The target is a response regulator receiver domain-containing protein from Rhodobacterales, with the sequence: MPTRPRRVLLVEDEMLIAMEMEDLLVELGFEVVGPAMRLKRAAELAARETLDFALLDINLASETSFPVARLLRARQLPFAFVTGYGVAGLTDEFKDTPTLQKPVDRHHLQRVVRAISEAAR

The starting design is a 65-residue minibinder: SVEELKKNVIDSFEEYKASGKSRPLTDVARQLISYMLANPENDEDFEKGLEFGESLMEKAKEIEQ

Structure prediction before any mutation:
Amino acid sequence: MPTRPRRVLLVEDEMLIAMEMEDLLVELGFEVVGPAMRLKRAAELAARETLDFALLDINLASETSFPVARLLRARQLPFAFVTGYGVAGLTDEFKDTPTLQKPVDRHHLQRVVRAISEAAR
Amino acid sequence: SVEELKKNVIDSFEEYKASGKSRPLTDVARQLISYMLANPENDEDFEKGLEFGESLMEKAKEIEQ
């Protein structure tokens, strides 16, 4: 049994989706960092916060979250993408990164969290 | 900008209200306001967000009556 909840950075600019995902993550026992809805804020949290993993929407308004993913990778923090566009939006740089398609449900989220945790070993 | 975040809050609040879901609208408003206030570009935008948030909370309370 962990002595503290795992901390997850959530990057998502659609507020009702962020609220639903935050509720689900809290129900599963995580502490949510964010949600961050803009690239600048997401990058600040990714660079400075104590995190166990992250869930990143690929698109934030008119930009991608790839700069945030690079910051997390530099910190060796595991992450997964969340997308409404399927895997076609991923570049070769992130081809092996776990991905969730919207709408996200509990079962798929639990699978991705498990995959992230096993890959981090 | 704070104006884009305010629009996002308004649109999200109205979408939730129209959905007929059971979460109290005061809880929804509080959550949406906290999302807006966590993402300011500067101190002036933060203060504008606080003023907007107070007005949205009053609206949510009136609807819940």
């Amino acid at each position: 049994m962990p002595t503290r909840p795992r901390r997850v950075l959530l990057v998502e600019d659609e507020m009702l989706i962020a609220m639903e995902m935050e509720d689900l993550l809290v129900e599963l026992g995580f502490e949510v960092v964010g949600p961050a809805m803009r690239l600048k804020r997401a990058a600040e949290l990714a660079a400075r916060e104590t995190l166990d993993f992250a869930l990143l929407d690929i698109n934030l308004a008119s930009e991608t979250s790839f700069p945030v993913a690079r910051l997390l990778r530099a910190r060796q923090l595991p992450f997964a993408f969340v997308t409404g566009y399927g895997v076609a939006g991923l570049t070769d740089e992130f081809k092996d990164t776990p991905t969730l398609q919207k709408p996200v449900d509990r079962h798929h989220l639990q699978r991705v969290v498990r995959a992230i945790s096993e890959a981090a070993r | 900008s704070v104006e884009e975040l305010k629009k996002n809050v308004i649109d999200s609040f109205e979408e939730y209200k129209a959905s007929g879901k059971s979460r109290p609208l005061t809880d929804v408003a509080r959550q949406l306001i906290s999302y807006m206030l966590a993402n300011p570009e500067n101190d002036e935008d933060f203060e504008k967000g606080l003023e907007f948030g107070e007005s949205l909370m009053e609206k949510a309370k009136e609807i819940e009556q």

The site centers on a nonpolar patch formed by the target's helical residues M15, L16, A18 and M19 and its loop residues P35 and M37. Around it lie the target's acidic D13, E22 and D23 and basic R38 and R41.

From the binder's first helix, N8 and V9 meet target M15, while S12, E15 and Y16 cover target L16. Binder R23 reaches the site from the following loop, and the second helix presents Q31, L32, Y35 and N39. All structures and outcomes here are computed predictions, with no experimental measurement behind them. Each candidate is built from, and compared with, the best design so far, called the reference.

The first candidate, Q31→T/S34→R, is predicted to be very harmful. In the reference, binder Q31 lies against target M19 and hydrogen-bonds to target E22, while binder S34 has no lasting contact. The candidate cannot be placed reliably on the target, so its contacts are unknown. Threonine is shorter than glutamine and less suited to a helix, a possible cause, but this pair cannot separate the two replacements.

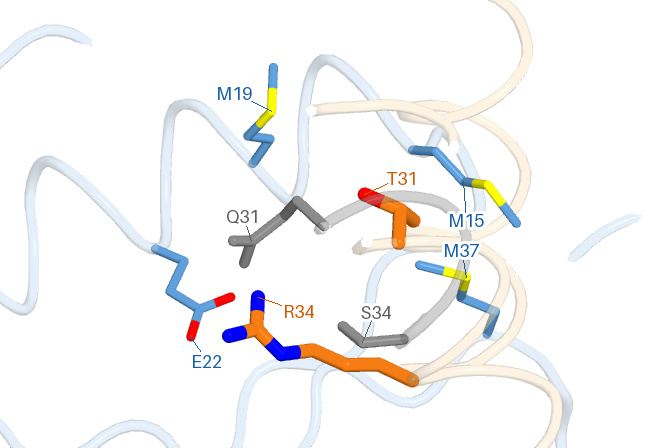
Q31→T/S34→R laid onto the reference pose near target M15, M19, E22 and M37, with old side chains gray, new ones orange and target residues blue. Throughout, dashed lines are the polar contacts of just the one model drawn; only those that persist from model to model count as bonds in the text.

With S1→G/Y35→L, predicted binding is weaker. Binder Y35 spreads across target M15, A18, M19, P35 and M37, and hydrogen-bonds to target E22 and the M19 backbone. Leucine retains target M15, A18 and P35 but has no hydroxyl for those bonds. The backbone hydrogen bond from binder position 1 to target R38 also disappears. Binder Q31 finds new bonds to target D23 and the M19 backbone, apparently too little compensation.

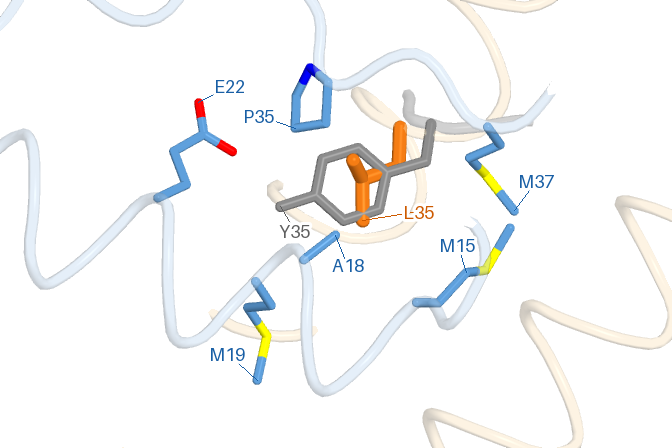
Y35→L among target M15, A18, M19, E22, P35 and M37.

E4→D/A38→I is computed to be favorable and becomes the reference. Binder A38 only grazes target R41, whereas isoleucine rests against target G34 and P35 and hydrogen-bonds through its backbone to target R41. Next door, binder N39 gains a bond to the backbone of target P35. Neither acid at binder position 4 has a steady contact, so closer engagement of the target loop is the likelier explanation, although neither replacement is tested alone.

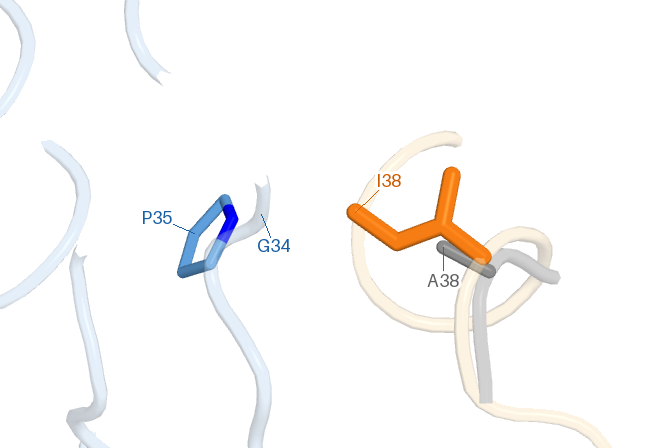
A38→I beside target G34 and P35.

The single replacement Y35→M is predicted to be harmful. Methionine still reaches target M15, M19 and P35, but gives up A18, M37 and the tyrosine's hydrogen bonds. Elsewhere, binder P40 loses its backbone bond to target R38, and binder Q31 gains a bond to target D23. Being nonpolar seems insufficient here: tyrosine offers both a broad ring for the patch and a polar tip for its edge.

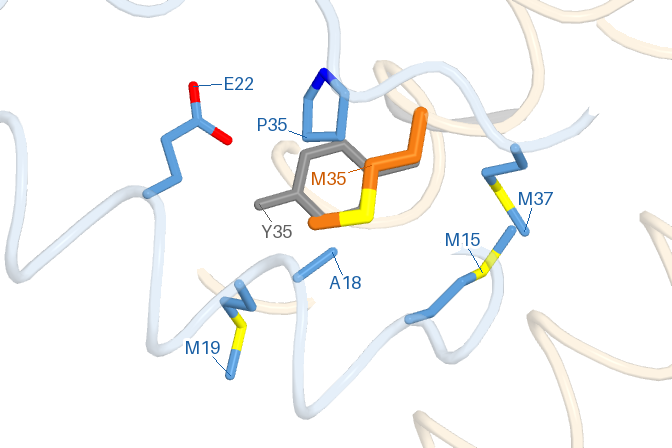
Y35→M with target M15, A18, M19, E22, P35 and M37.

Y16→L makes predicted binding much weaker. In the reference, this tyrosine on the binder's first helix lies over target L16 and M19; with leucine, no dependable bound arrangement emerges. The shorter, branched side chain probably cannot span the same surface. An exchange between two hydrophobic residues can still be a large change in shape.

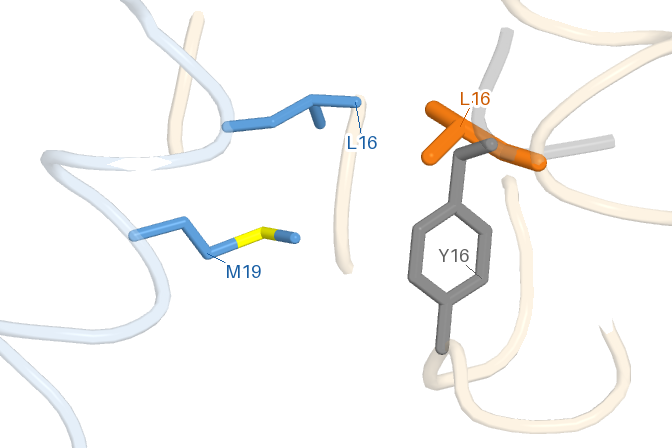
Y16→L laid onto the reference pose beside target L16 and M19.

I38→E/P40→Y is predicted to be harmless but brings no clear gain, so the reference stays. Glutamate gives up the isoleucine's contact with target G34 and P35, yet the backbone bond to target R41 survives. Tyrosine at binder loop position 40 likewise keeps the backbone bond to target R38. Main-chain bonds need no particular side chain, which may explain why such different residues are tolerated.

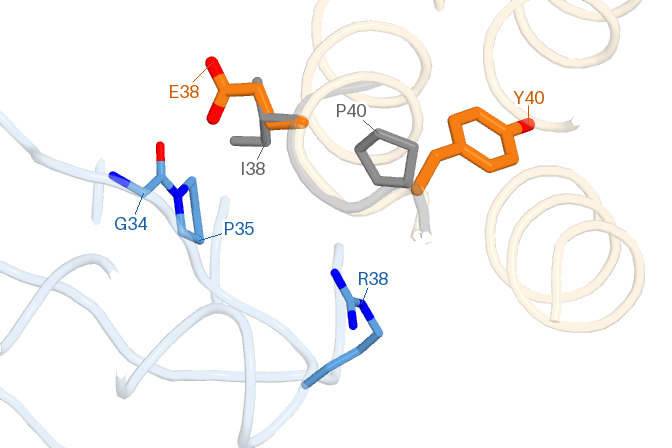
I38→E/P40→Y near target G34, P35 and R38.

Reversing a charge in the binder's loop with E41→R is computed to be unfavorable. Binder E41 makes only glancing contact with target R38 in this reference. The new arginine lies against that residue, bringing two positive charges together, and their repulsion plausibly outweighs the added contact.

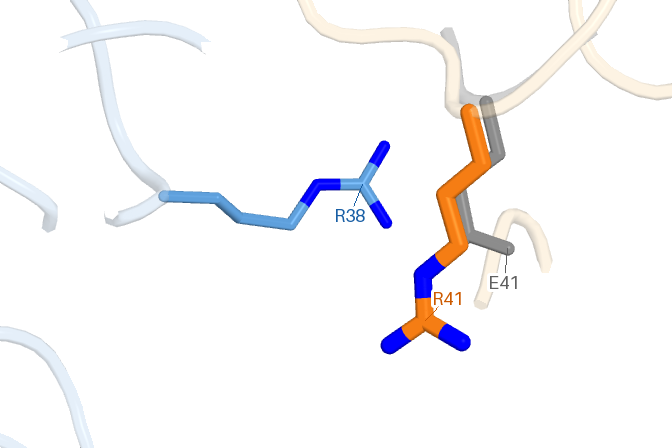
Binder E41→R next to target R38.

For L32→H/I38→Y, predicted binding is far weaker. In the reference, binder L32 touches target M15 and binder I38 sits against target G34 and P35; the candidate's placement is too uncertain to read. Histidine may be too polar for the methionine patch, or tyrosine too bulky beside the target loop. Either or both could be responsible.

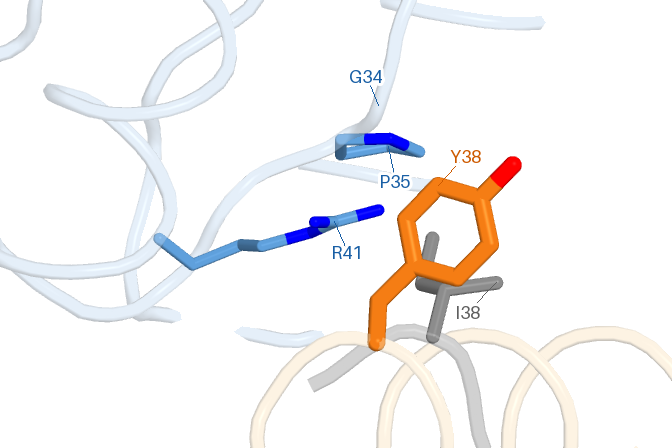
The I38→Y replacement near target G34, P35 and R41.

S34→R on its own is predicted to be helpful and is carried forward. Where serine has no steady partner, arginine reaches from the second helix to form a salt bridge with target E22 and a hydrogen bond to the backbone of target G34. Binder E41 also settles against target R38, while binder I38 loses target P35. The new charge pair probably drives the gain. This casts suspicion on Q31→T in the first candidate, though the reference has changed since then.

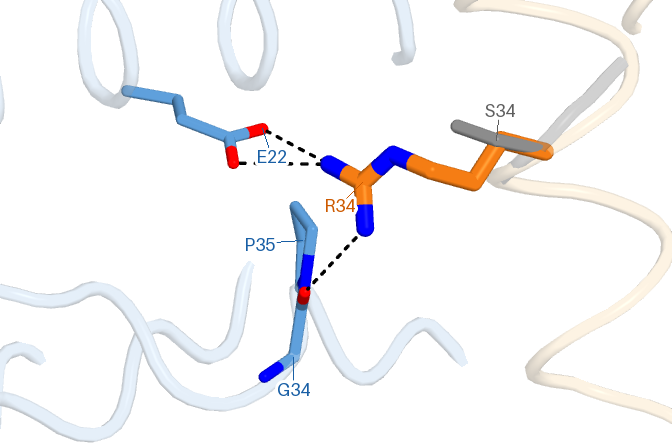
Binder S34→R with target E22, G34 and P35.

Against this new reference, Y35→M/E51→A is computed to be unfavorable. Methionine touches target M15, A18, M19 and P35, but lacks the contact with M37 and the hydrogen bonds to E22 and the M19 backbone. Binder N39 loses a backbone bond to target R38, although binder I38 regains target P35. Position 51, on the binder's third helix, has no steady contact before or after, making the lost tyrosine the likelier cause.

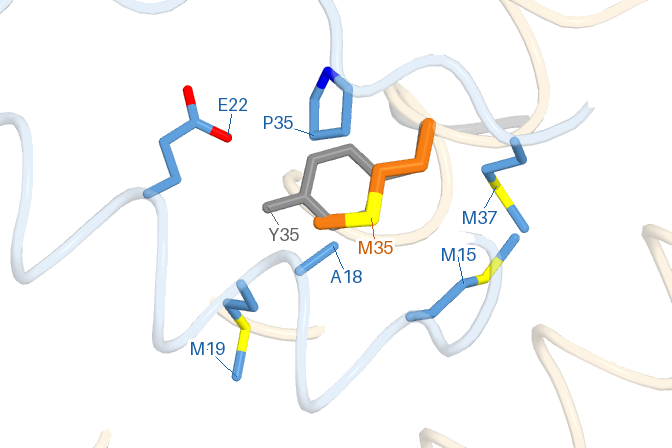
The Y35→M replacement amid target M15, A18, M19, E22, P35 and M37.

Predicted binding is also weaker with Y35→M/E58→A. Binder position 58 is another third-helix site with no regular partner on the target. Methionine reaches only target M15, M19 and P35 and makes none of the tyrosine's hydrogen bonds. Binder I38 again recovers target P35, but neither that nor removing the acid appears to make up the difference.

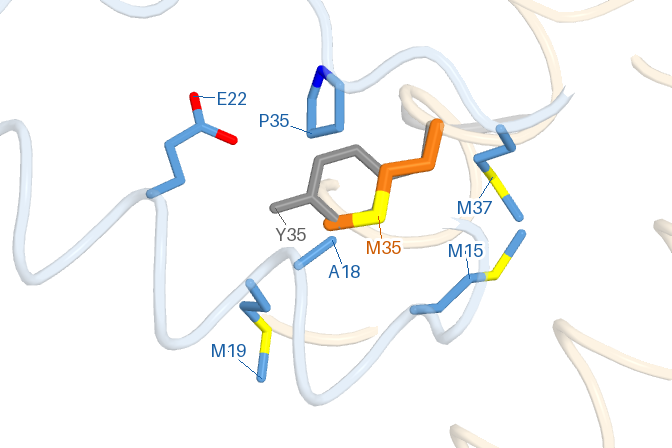
Y35→M facing target M15, A18, M19, E22, P35 and M37.

R23→E is computed to be strongly unfavorable. Binder R23 does two jobs from its loop, lying against target M19 and forming a salt bridge with target D23. The candidate has no trustworthy bound structure, so the reason must be inferred: glutamate is shorter and would present a negative charge to an acidic partner.

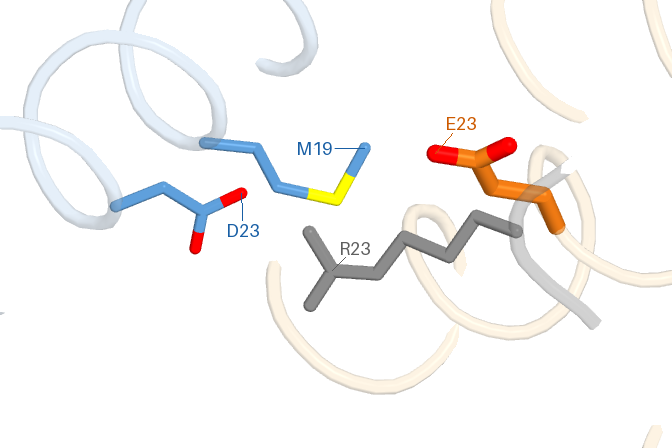
R23→E laid onto the reference pose near target M19 and D23.

Y35→M alone, now in a binder carrying R34, is again predicted to be harmful. Target M37 and the tyrosine's hydrogen bonds are lost from this position, as are the bonds from binder N8 to target D13 and binder N39 to target R38. Binder L5, Q31 and I38 pick up contacts with target M37, E22 and P35, respectively, without rescuing the candidate. Losing the tyrosine is thus enough to do harm without any third-helix replacement.

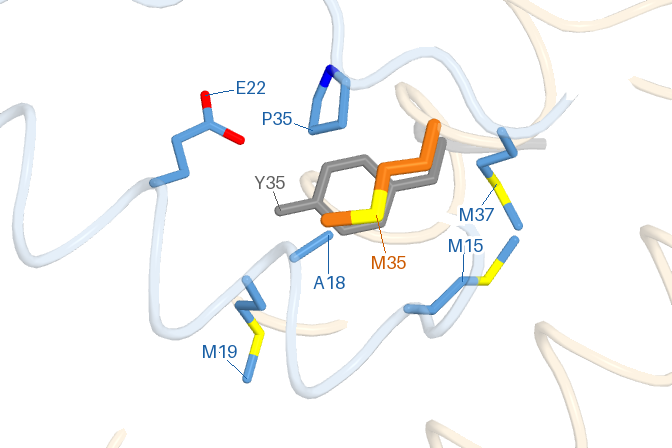
Y35→M surrounded by target M15, A18, M19, E22, P35 and M37.

With I38→G/P40→S, predicted binding is stronger, and this candidate becomes the reference. Glycine keeps the backbone bond to target R41 but loses contact with target G34, as does binder R34. Serine at binder position 40 drops the backbone bond to target R38. These losses do not explain the gain. A change in backbone freedom near the end of the second helix might contribute, but neither replacement can be credited separately.

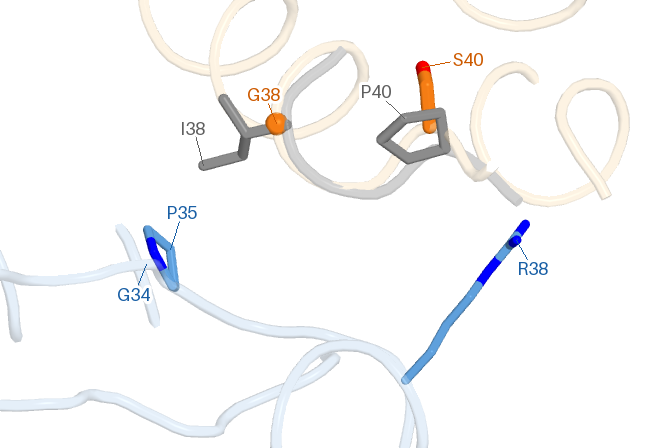
I38→G/P40→S beside target G34, P35 and R38.

E15→G/R34→E is predicted to be harmful. Binder E15 lies against target L16, which glycine only brushes, and glycine can also destabilize a helix. At binder position 34, glutamate loses the salt bridge to target E22 and finds no other steady partner. Both losses could matter, and a salt bridge gained between binder K21 and target E20 does not offset them.

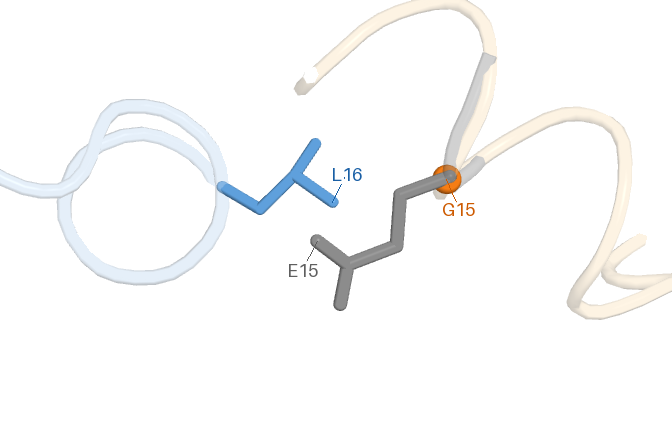
The E15→G replacement next to target L16.

S1→P leaves predicted binding essentially unchanged and is not kept. Binder S1 hydrogen-bonds through its backbone to target R38, whereas proline makes only faint contact; meanwhile, binder K21 pairs with target E20. The bond at the chain's tip may be worth little, or the new pair may balance its loss.

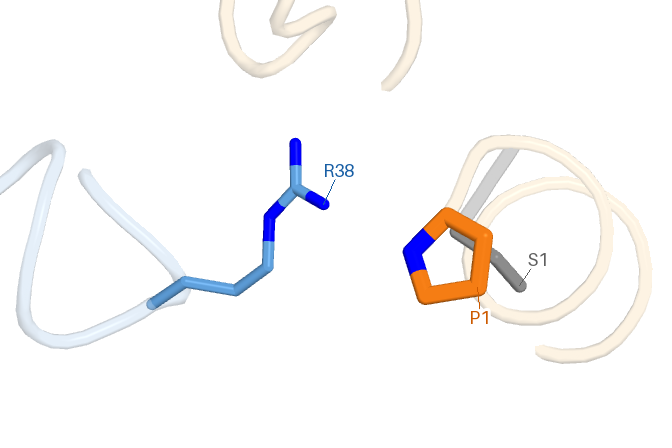
S1→P near target R38.

The best design overall carries E4→D/S34→R/A38→G/P40→S relative to the start. Its predicted binding is much stronger, and its interface is modelled with confidence. Its sequence is: SVEDLKKNVIDSFEEYKASGKSRPLTDVARQLIRYMLGNSENDEDFEKGLEFGESLMEKAKEIEQ

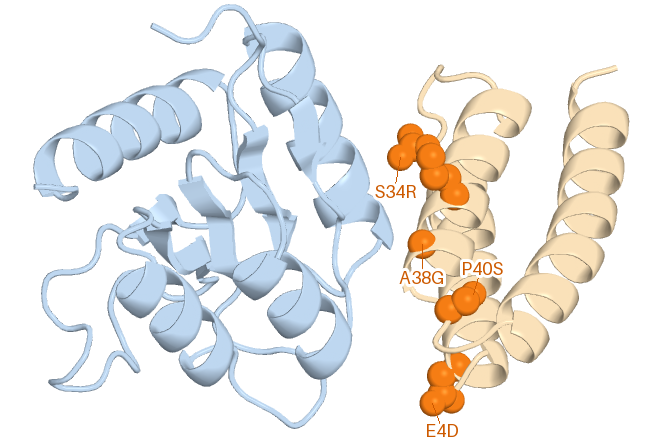
The whole final complex, with the target pale blue, the binder pale orange and side chains that differ from the start as orange spheres.

The predictions favor a binder that covers the target's nonpolar patch with aromatic side chains. Binder Y16 spans target L16 and M19, and leucine is a very poor substitute. Binder Y35 joins the target's helix and loop while hydrogen-bonding to target E22, and every candidate with leucine or methionine there fares worse. Binder Q31 and L32 are prudent to retain, although the evidence comes only from paired replacements.

Around that core, the predictions favor complementary charges: arginine at binder positions 23 and 34 for target D23 and E22, and glutamate at binder position 41 for target R38. Reversing those charges is best avoided. Binder positions 1, 38 and 40 accept more variety, with glycine at 38 and serine at 40 the best-performing pair tried, though tyrosine at 38 remains suspect.